Interviewer: The target is a DUF177 domain-containing protein from Lentisphaerota.

Target sequence: MIRIFVNQVDFNGVKVSGKEKVADMEFVGLDSLVKLPETVDYDLTATQVNGGVLVSGRLEMDLECQCARCLKKYEYNVKCEEVCHFYETGANSEIDLTPELREDILITFPQNFICSSDCKGLCPVCGENKNVKSCRCGDFKEENSCWNELDKLALSSKKKVKKKK

Starting minibinder: SFERAYERLLRYLRRNPRYLKPSLLIAAMVRYGKKGLDFMFEHQKRRLRRVYEMIDNPRVKRIVKRILEAENFEELKRVIEEVMQ

Predicted starting complex, target first:
């Protein structure tokens, strides 16, 4: 739990920095291609303002991702530099930042899991990683491009057909 | 009503994990807009504009575009009711 005690916050700002266990942030619904680190780093400032507390700063964590095309593992740095949250100071003596910081992290997560923009993926015939080694499977298809006229079905599905049986 | 339309919008977006980010940001805009916290409302709206660039579904992209055109919370309420009719 990342929390701030309201009576310790002033007009000059108070640093709120450290590491939080990712398990305590209760991330749900994550892609199976992502492995979370043990901790997330936070570096925040809490400042007394008229009517409440303004919390600003950054969050950082390193994900281990698996490429959706070649299946190689790679690192992805999640860095949220736009943390900015306002908390009214009426009824509470402390503020739990965890829900809002969880949202900031989720908003910054990668949407696509590709190790590089030029990833060649796996050969669909032999399964070889084409970024590492060439295989002979692809050359046959180019020499038989006229066979692709049999696949007039590709024209009928130019736009992706969803939920087709 | 606004509350029904808003609930339906969030449910619609959250059916697909690909649209979790816009759903979270729209929820944040509504939270701060209800409180009259204009600075925070605009902050979340700027974040939503960046996410909008990455939306691939035309229907979802059109909905989020309409939401980004709202200049205040009262307009946002009308937009949400309209897109979820």
């Amino acid at each position: 739990m990342i929390r701030i005690f309201v009576n310790q916050v002033d007009f000059n700002g108070v640093k709120v920095s450290g590491k939080e266990k990712v398990a305590d942030m209760e991330f749900v619904g994550l892609d199976s291609l992502v492995k979370l680190p043990e901790t997330v780093d936070y570096d925040l400032t809490a400042t007394q303002v008229n009517g409440g507390v303004l919390v600003s700063g950054r969050l950082e964590m390193d994900l281990e991702c698996q490429c959706a095309r070649c299946l190689k593992k790679y690192e992805y740095n999640v860095k949220c530099e736009e943390v900015c949250h306002f908390y009214e100071t009426g009824a509470n003596s402390e503020i739990d930042l965890t829900p809002e910081l969880r949202e900031d992290i989720l908003i910054t997560f990668p949407q696509n899991f590709i190790c590089s923009s030029d990833c060649k993926g796996l050969c669909p015939v032999c399964g070889e990683n084409k970024n590492v080694k060439s295989c002979r499977c692809g050359d046959f298809k180019e020499e038989n491009s006229c066979w692709n006229e049999l696949d007039k079905l590709a024209l009928s599905s130019k736009k992706k057909v969803k939920k087709k049986k | 009503s606004f509350e029904r339309a808003y609930e339906r919008l969030l449910r619609y977006l959250r059916r697909n994990p690909r649209y979790l980010k816009p759903s979270l940001l729209i929820a944040a805009m509504v939270r701060y807009g209800k409180k009259g916290l204009d600075f925070m409302f605009e902050h979340q709206k700027r974040r939503l504009r960046r996410v909008y660039e990455m939306i691939d579904n035309p229907r979802v992209k059109r909905i989020v575009k309409r939401i980004l055109e709202a200049e205040n919370f009262e307009e946002l309420k009308r937009v949400i009711e309209e897109v979820m009719q």

Designer: All structures and effects here are model predictions, with no binding measured.

Interviewer: What happens with p.Arg18Glu + p.Ala28Gln? Binder Arg18 grazes target Gln111, and Ala28 has no steady partner.

Designer: Predicted binding is improved, and both replacements are kept. Glu18 makes a backbone hydrogen bond with target Gln111, while Gln28 hydrogen-bonds to target Glu103, which alanine's methyl cannot do. Binder Tyr32 also gains a hydrogen bond to target His85. Either replacement could be responsible.

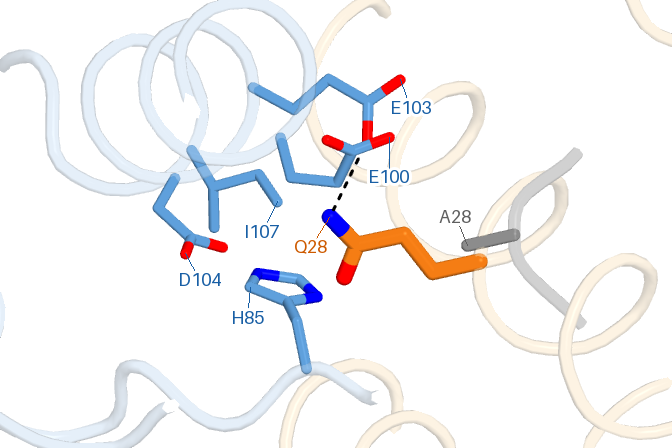
p.Ala28Gln near target Glu103 and Asp104, with the old side chain gray, the new one orange and target residues blue. Here and below, any dashes link polar atoms that lie close in one sampled model; some don't hold up in repeat predictions, and the text doesn't count them.

Interviewer: And p.Leu37Glu + p.Val79Ile? Leu37, in a loop, rests against target Phe86; Val79 makes no lasting target contact.

Designer: This variant is expected to reduce affinity sharply. Glu37 still meets Phe86 but brings negative charge close to target Glu88, suggesting repulsion. Ile79 stays off the interface.

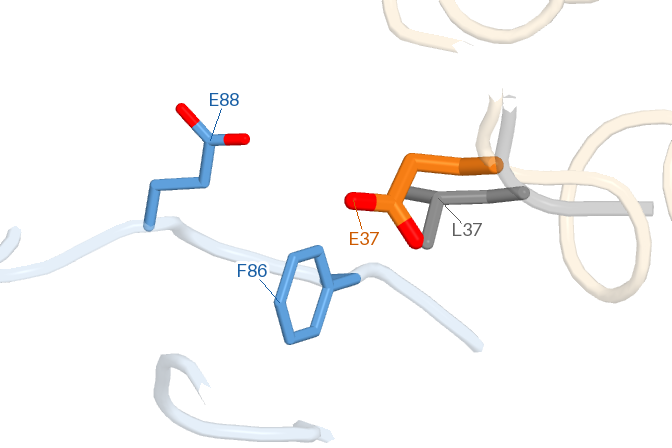
p.Leu37Glu with target Phe86 and Glu88.

Interviewer: What about p.Pro17Gln + p.Glu18Lys + p.Leu37Glu? Pro17 has no regular partner, Glu18 bonds to target Gln111, and Leu37 contacts target Phe86.

Designer: Predicted binding is greatly reduced. Gln17 just brushes target Gly29, and Lys18 keeps the backbone bond. Glu37 again approaches target Glu88, making it the likeliest cause.

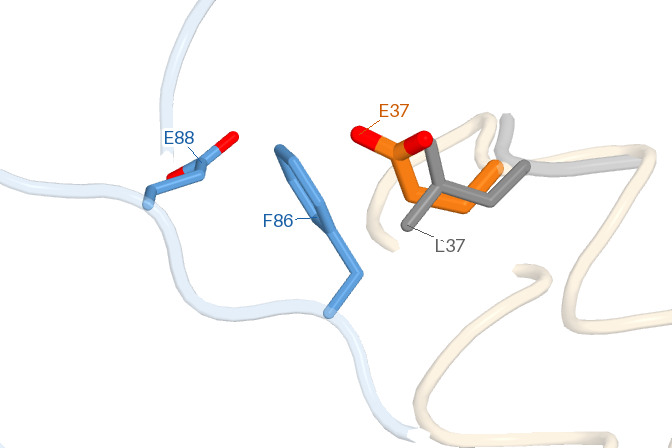
p.Leu37Glu beside target Phe86 and Glu88.

Interviewer: Take p.Glu18Lys + p.Lys35Leu + p.Leu37Glu. Glu18 bonds to target Gln111, Lys35 skims target Phe86, and Leu37 leans on it.

Designer: The combination is predicted to be strongly deleterious. Lys18 and Glu37 keep their partners, Leu35 grazes target Glu88, and binder Arg31 shifts its salt bridge from target Glu103 to Glu100. Removing a positive charge and adding a negative one probably suits this acidic neighborhood poorly.

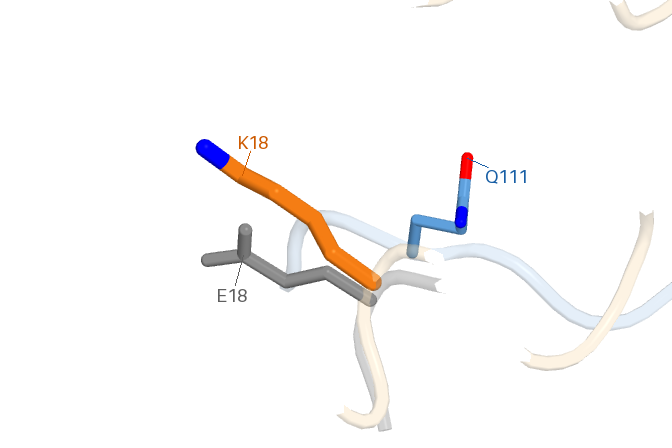
p.Glu18Lys with target Gln111.

Interviewer: How does p.Glu18Lys + p.Met40Ile + p.Asp56Glu fare? Glu18 has its bond to target Gln111, Met40 lies against target Cys84 and His85, and Asp56 has no steady partner.

Designer: It is expected to enhance affinity and becomes the incumbent. Lys18 retains the backbone bond, Glu56 stays off the interface, and Ile40 contacts target Cys84 and Phe86. Binder Tyr32 now also meets Phe86, Lys21 meets target Gln111, and Gln44 hydrogen-bonds to the Cys84 backbone. Branched isoleucine may fit this strand better, and lysine may complement the acidic target, but neither is isolated.

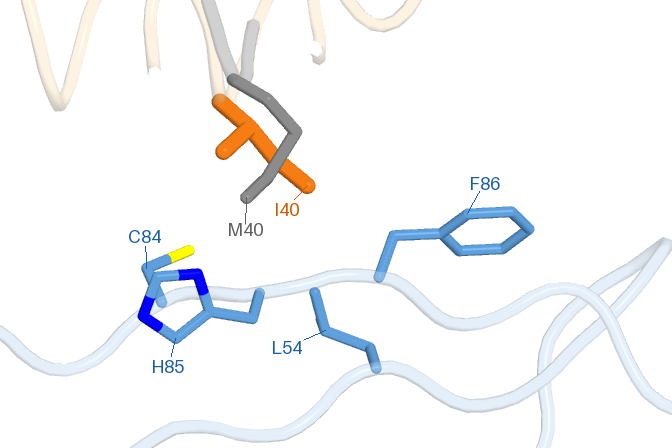
p.Met40Ile with target Leu54, Cys84, His85 and Phe86.

Interviewer: Consider p.Leu24Asp + p.Tyr32Gln. Both lie in binder helix 2, Leu24 against target Glu103, Leu106 and Ile107, Tyr32 against target His85 and Phe86.

Designer: Predicted binding is severely reduced, and the model cannot place the binder reliably. Aspartate would put a negative charge against hydrophobic residues and beside Glu103, a plausible cause, compounded by losing tyrosine's ring.

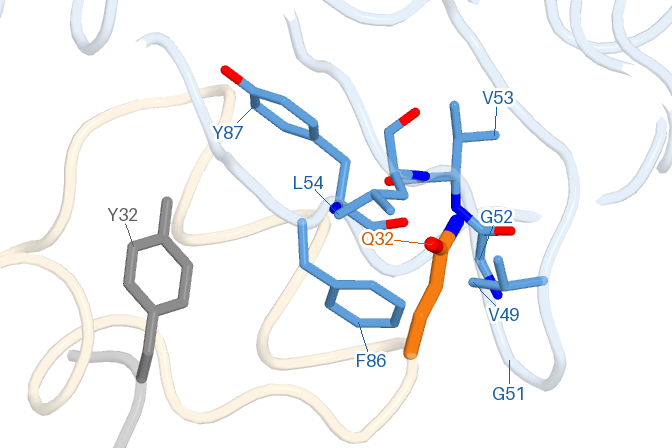
p.Tyr32Gln overlaid on the incumbent's pose, near target Leu54, Phe86 and Tyr87.

Interviewer: And p.Gln28Arg + p.Leu37Ser? Gln28 hydrogen-bonds to target Glu103 and Asp104; Leu37 contacts target Phe86.

Designer: The pair is predicted to be highly deleterious, although Arg28 forms salt bridges with both acids and bonds to the target Glu100 backbone. Ser37 leaves Phe86, and binder Tyr32 and Gln44 lose their hydrogen bonds to the target strand. Those losses may outweigh the new charge pairing.

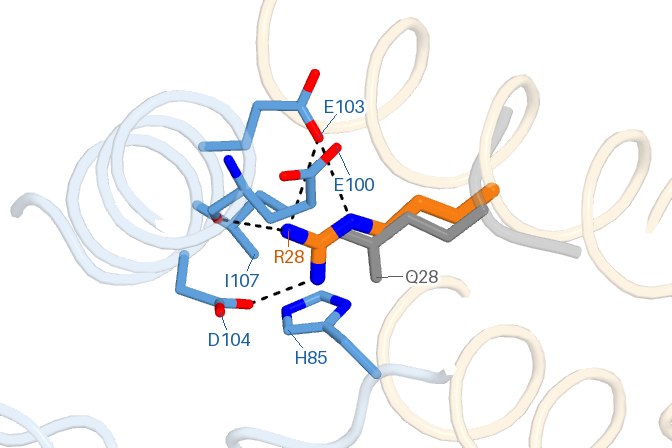
p.Gln28Arg with target Glu100, Glu103 and Asp104.

Interviewer: What of p.Lys21His + p.Leu24Arg? Lys21 hydrogen-bonds to the backbone of target Ile107 and Phe109, and Leu24 nestles against target Leu106 and Ile107.

Designer: They are expected to reduce affinity greatly, and no dependable binding arrangement emerges. Histidine probably lacks lysine's reach, while arginine brings charge to a hydrophobic patch.

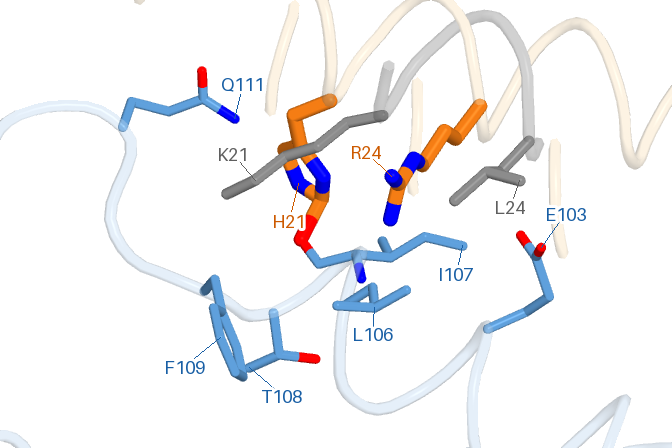
p.Lys21His + p.Leu24Arg with target Leu106, Ile107 and Phe109.

Interviewer: How about p.Gln28Asn + p.Tyr32Phe? Gln28 hydrogen-bonds to target Glu103 and Asp104, and Tyr32 to target His85.

Designer: Though both are conservative, predicted binding is drastically reduced and the binder's position becomes uncertain. Shorter asparagine may fall short of the acids, and phenylalanine lacks the hydroxyl, so both polar links could fail together.

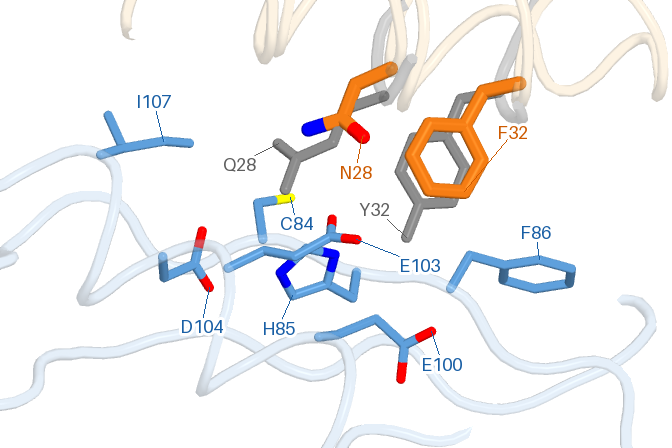
p.Gln28Asn + p.Tyr32Phe with target His85, Glu103 and Asp104.

Interviewer: Now p.Leu20Ile + p.Gln28Gly + p.Ile40Met. Leu20 touches target Leu106, Gln28 bonds to target Glu103 and Asp104, and Ile40 contacts target Cys84 and Phe86.

Designer: This is predicted to be very deleterious. Ile20 and Gly28 lose their partners, and glycine may also loosen the helix. Met40 covers target Cys84, His85 and Phe86, but binder Tyr32 loses its ring contacts and Gln44 its hydrogen bond. The blame cannot be apportioned.

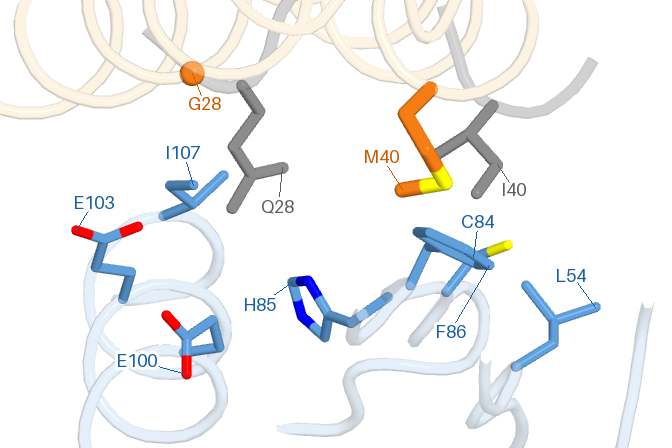
p.Gln28Gly + p.Ile40Met with target Cys84, Phe86 and Glu103.

Interviewer: What follows from p.Arg31Ile + p.Arg50Met? Arg31 forms a salt bridge with target Glu103, and Arg50 with target Glu82.

Designer: Predicted binding is much reduced. Neither hydrophobic replacement finds a steady partner, and binder Gln28 loses its bond to target Asp104. Charge pairing appears valuable on this acidic surface.

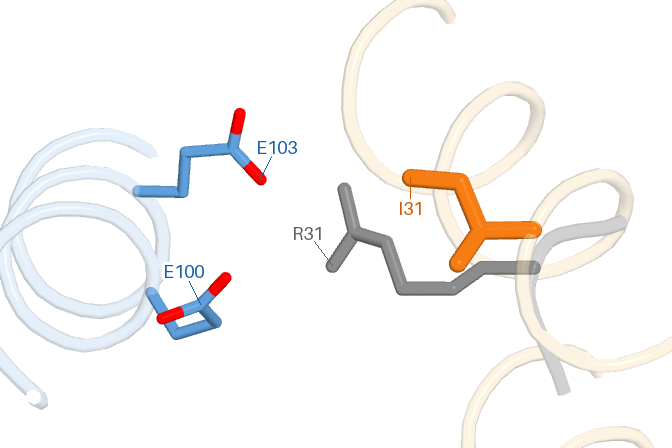
p.Arg31Ile with target Glu100 and Glu103.

Interviewer: And p.Lys21Leu + p.Leu37Val? Lys21 bonds to the backbone of target Ile107 and Phe109; Leu37 rests against target Phe86.

Designer: The variant is expected to reduce affinity steeply, with no trustworthy placement. Leucine's side chain cannot donate hydrogen bonds to the carbonyls where the target helix ends, and valine may be too short for Phe86.

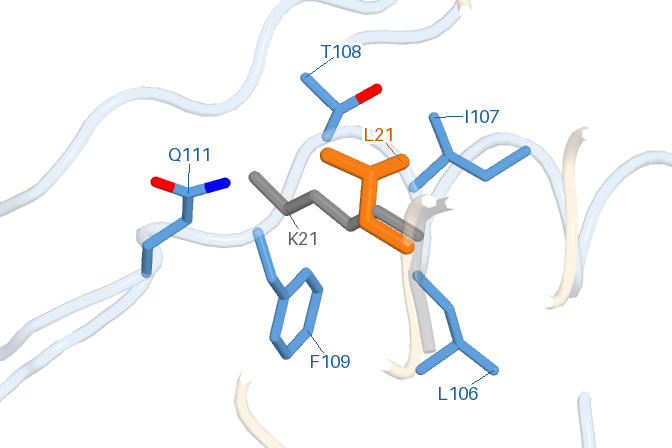
p.Lys21Leu with target Ile107, Phe109 and Gln111.

Interviewer: Take p.Tyr32Phe + p.Lys35Arg. Tyr32 bonds to target His85 and touches target Phe86, while Lys35 now pairs with target Glu88.

Designer: Predicted binding is reduced. Phe32 touches His85 but loses the hydrogen bond and the Phe86 contact. Arg35 trades the salt bridge for a bond to the Phe86 backbone. Either lost polar link could matter.

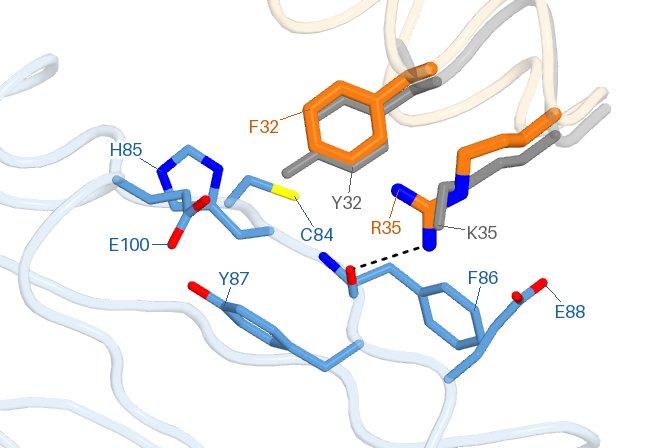
p.Tyr32Phe + p.Lys35Arg with target His85, Phe86 and Glu88.

Interviewer: What about p.Lys21Trp + p.Leu37Trp + p.Ile40Trp? Lys21 bonds to the target backbone at Ile107 and Phe109; Leu37 and Ile40 both touch target Phe86.

Designer: They are predicted to be severely deleterious, and the complex cannot be modelled with confidence. The bulky rings may crowd the interface, and lysine's amino group is gone.

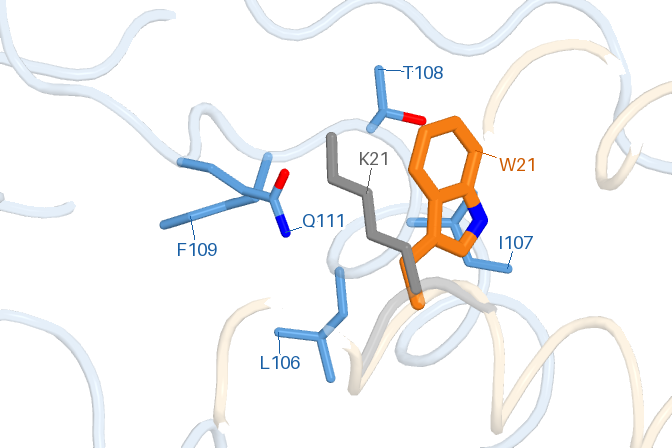
p.Lys21Trp overlaid on the incumbent's pose, near target Ile107, Phe109 and Gln111.

Interviewer: And p.Arg31Asn + p.Tyr32Gln? Arg31 pairs with target Glu103; Tyr32 engages target His85 and Phe86.

Designer: These are expected to reduce affinity. Asn31 has no steady partner, and Gln32 only brushes Phe86, so the amides seem poor substitutes for a charge and a ring. The binder still docks with Gln32, which points to Asp24 in the earlier loss of a reliable placement.

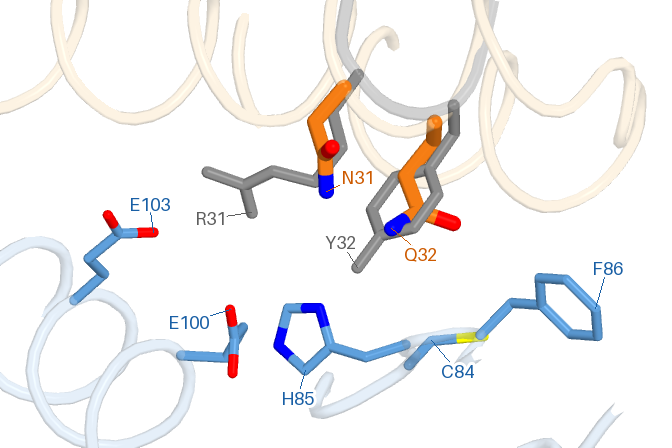
p.Arg31Asn + p.Tyr32Gln with target His85, Phe86 and Glu103.

Interviewer: Consider p.Leu24Lys + p.Leu25Trp. Both leucines touch target Ile107, and Leu24 also meets target Glu103 and Leu106.

Designer: Predicted binding is greatly reduced, with no convincing docked structure. Every charged replacement at 24 shares this result, suggesting the site needs a hydrophobic residue, though tryptophan's bulk may contribute.

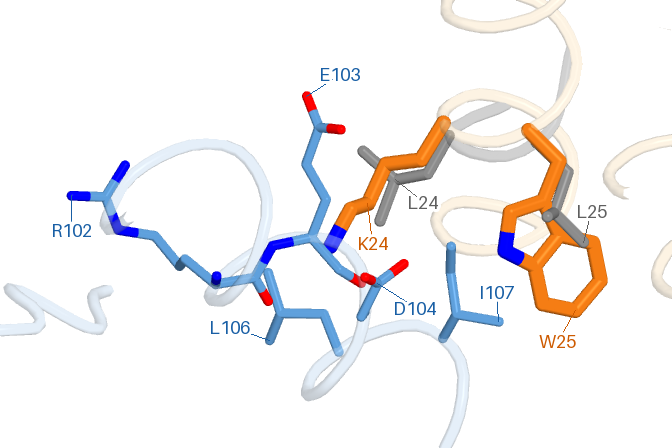
p.Leu24Lys + p.Leu25Trp overlaid on the incumbent's pose, near target Glu103, Leu106 and Ile107.

Interviewer: How does p.Lys21Arg + p.Leu37Arg fare? Lys21 bonds to the backbone of target Ile107 and Phe109; Leu37 contacts target Phe86.

Designer: It is predicted to be roughly neutral, so the incumbent stays. Arg21 keeps the Ile107 bond and exchanges Phe109 for target Gln111. Arg37 still lies against Phe86 and bonds to the target Asn50 backbone. Arginine's long stem and hydrogen-bonding tip apparently serve both sites.

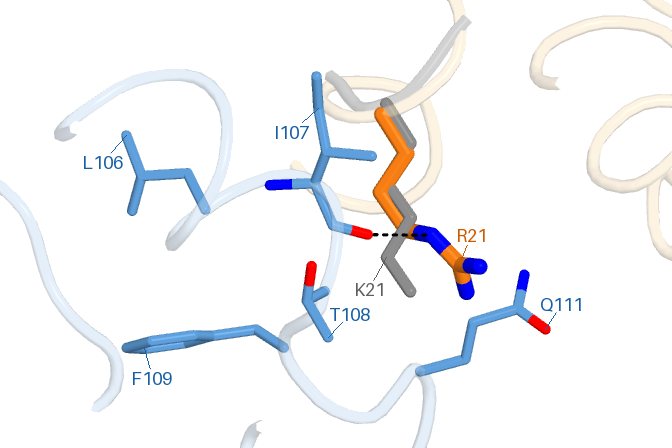
p.Lys21Arg with target Ile107, Phe109 and Gln111.

Interviewer: And p.Arg31Gln + p.Ile40Val + p.Arg47Thr? Arg31 pairs with target Glu103, Ile40 touches target Cys84 and Phe86, and Arg47 pairs with target Asp104 while contacting Glu82 and Ile107.

Designer: The set is expected to reduce affinity heavily. Gln31 merely skims target Glu100, and Thr47 skims Ile107. Val40 stays on the strand, but binder Tyr32 loses its ring contacts. The missing salt bridges are a likely cause.

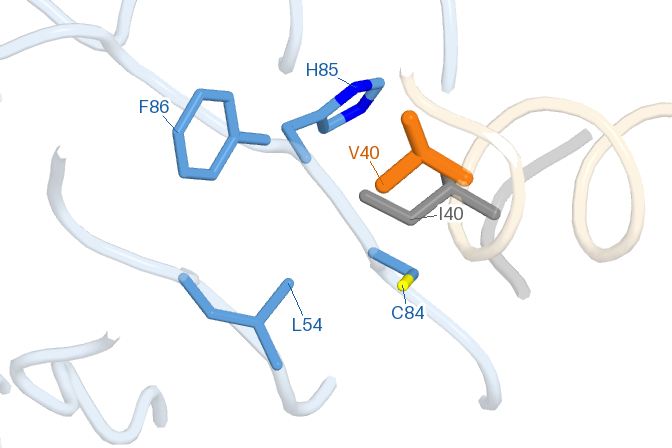
p.Ile40Val with target Leu54, Cys84, His85 and Phe86.

Interviewer: Which design is best overall?

Designer: The incumbent carrying p.Arg18Lys + p.Ala28Gln + p.Met40Ile + p.Asp56Glu. Its predicted binding is greatly improved over the start, with a confidently modelled interface.

Final sequence: SFERAYERLLRYLRRNPKYLKPSLLIAQMVRYGKKGLDFIFEHQKRRLRRVYEMIENPRVKRIVKRILEAENFEELKRVIEEVMQ

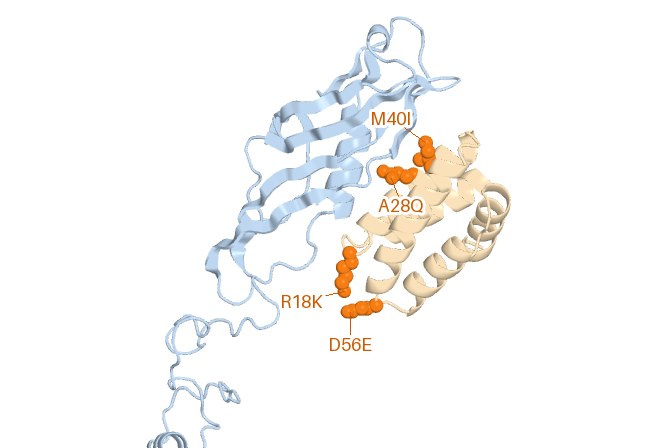
The final complex, with the target pale blue, the binder pale orange and side chains differing from the start as orange spheres.

Interviewer: What does this target want from a binder?

Designer: Replacements always came in groups, so single positions are inferences. The predictions favor binder leucines at 20, 24 and 25 against target Leu106 and Ile107, and lysine or arginine at 21 for the backbone at that helix's end. They favor Gln28, Arg31, Arg47 and Arg50 facing target Glu103, Asp104 and Glu82, with Lys35 near target Glu88. Along the target strand from Cys84 to Phe86, they favor binder Tyr32, Ile40 and a long side chain at 37, either leucine or arginine, supported by hydrogen bonds from His43 and Gln44. They disfavor charge at 24, an acid or short side chain at 37, tryptophans crowded into the interface, and stripping the arginines from this acidic face.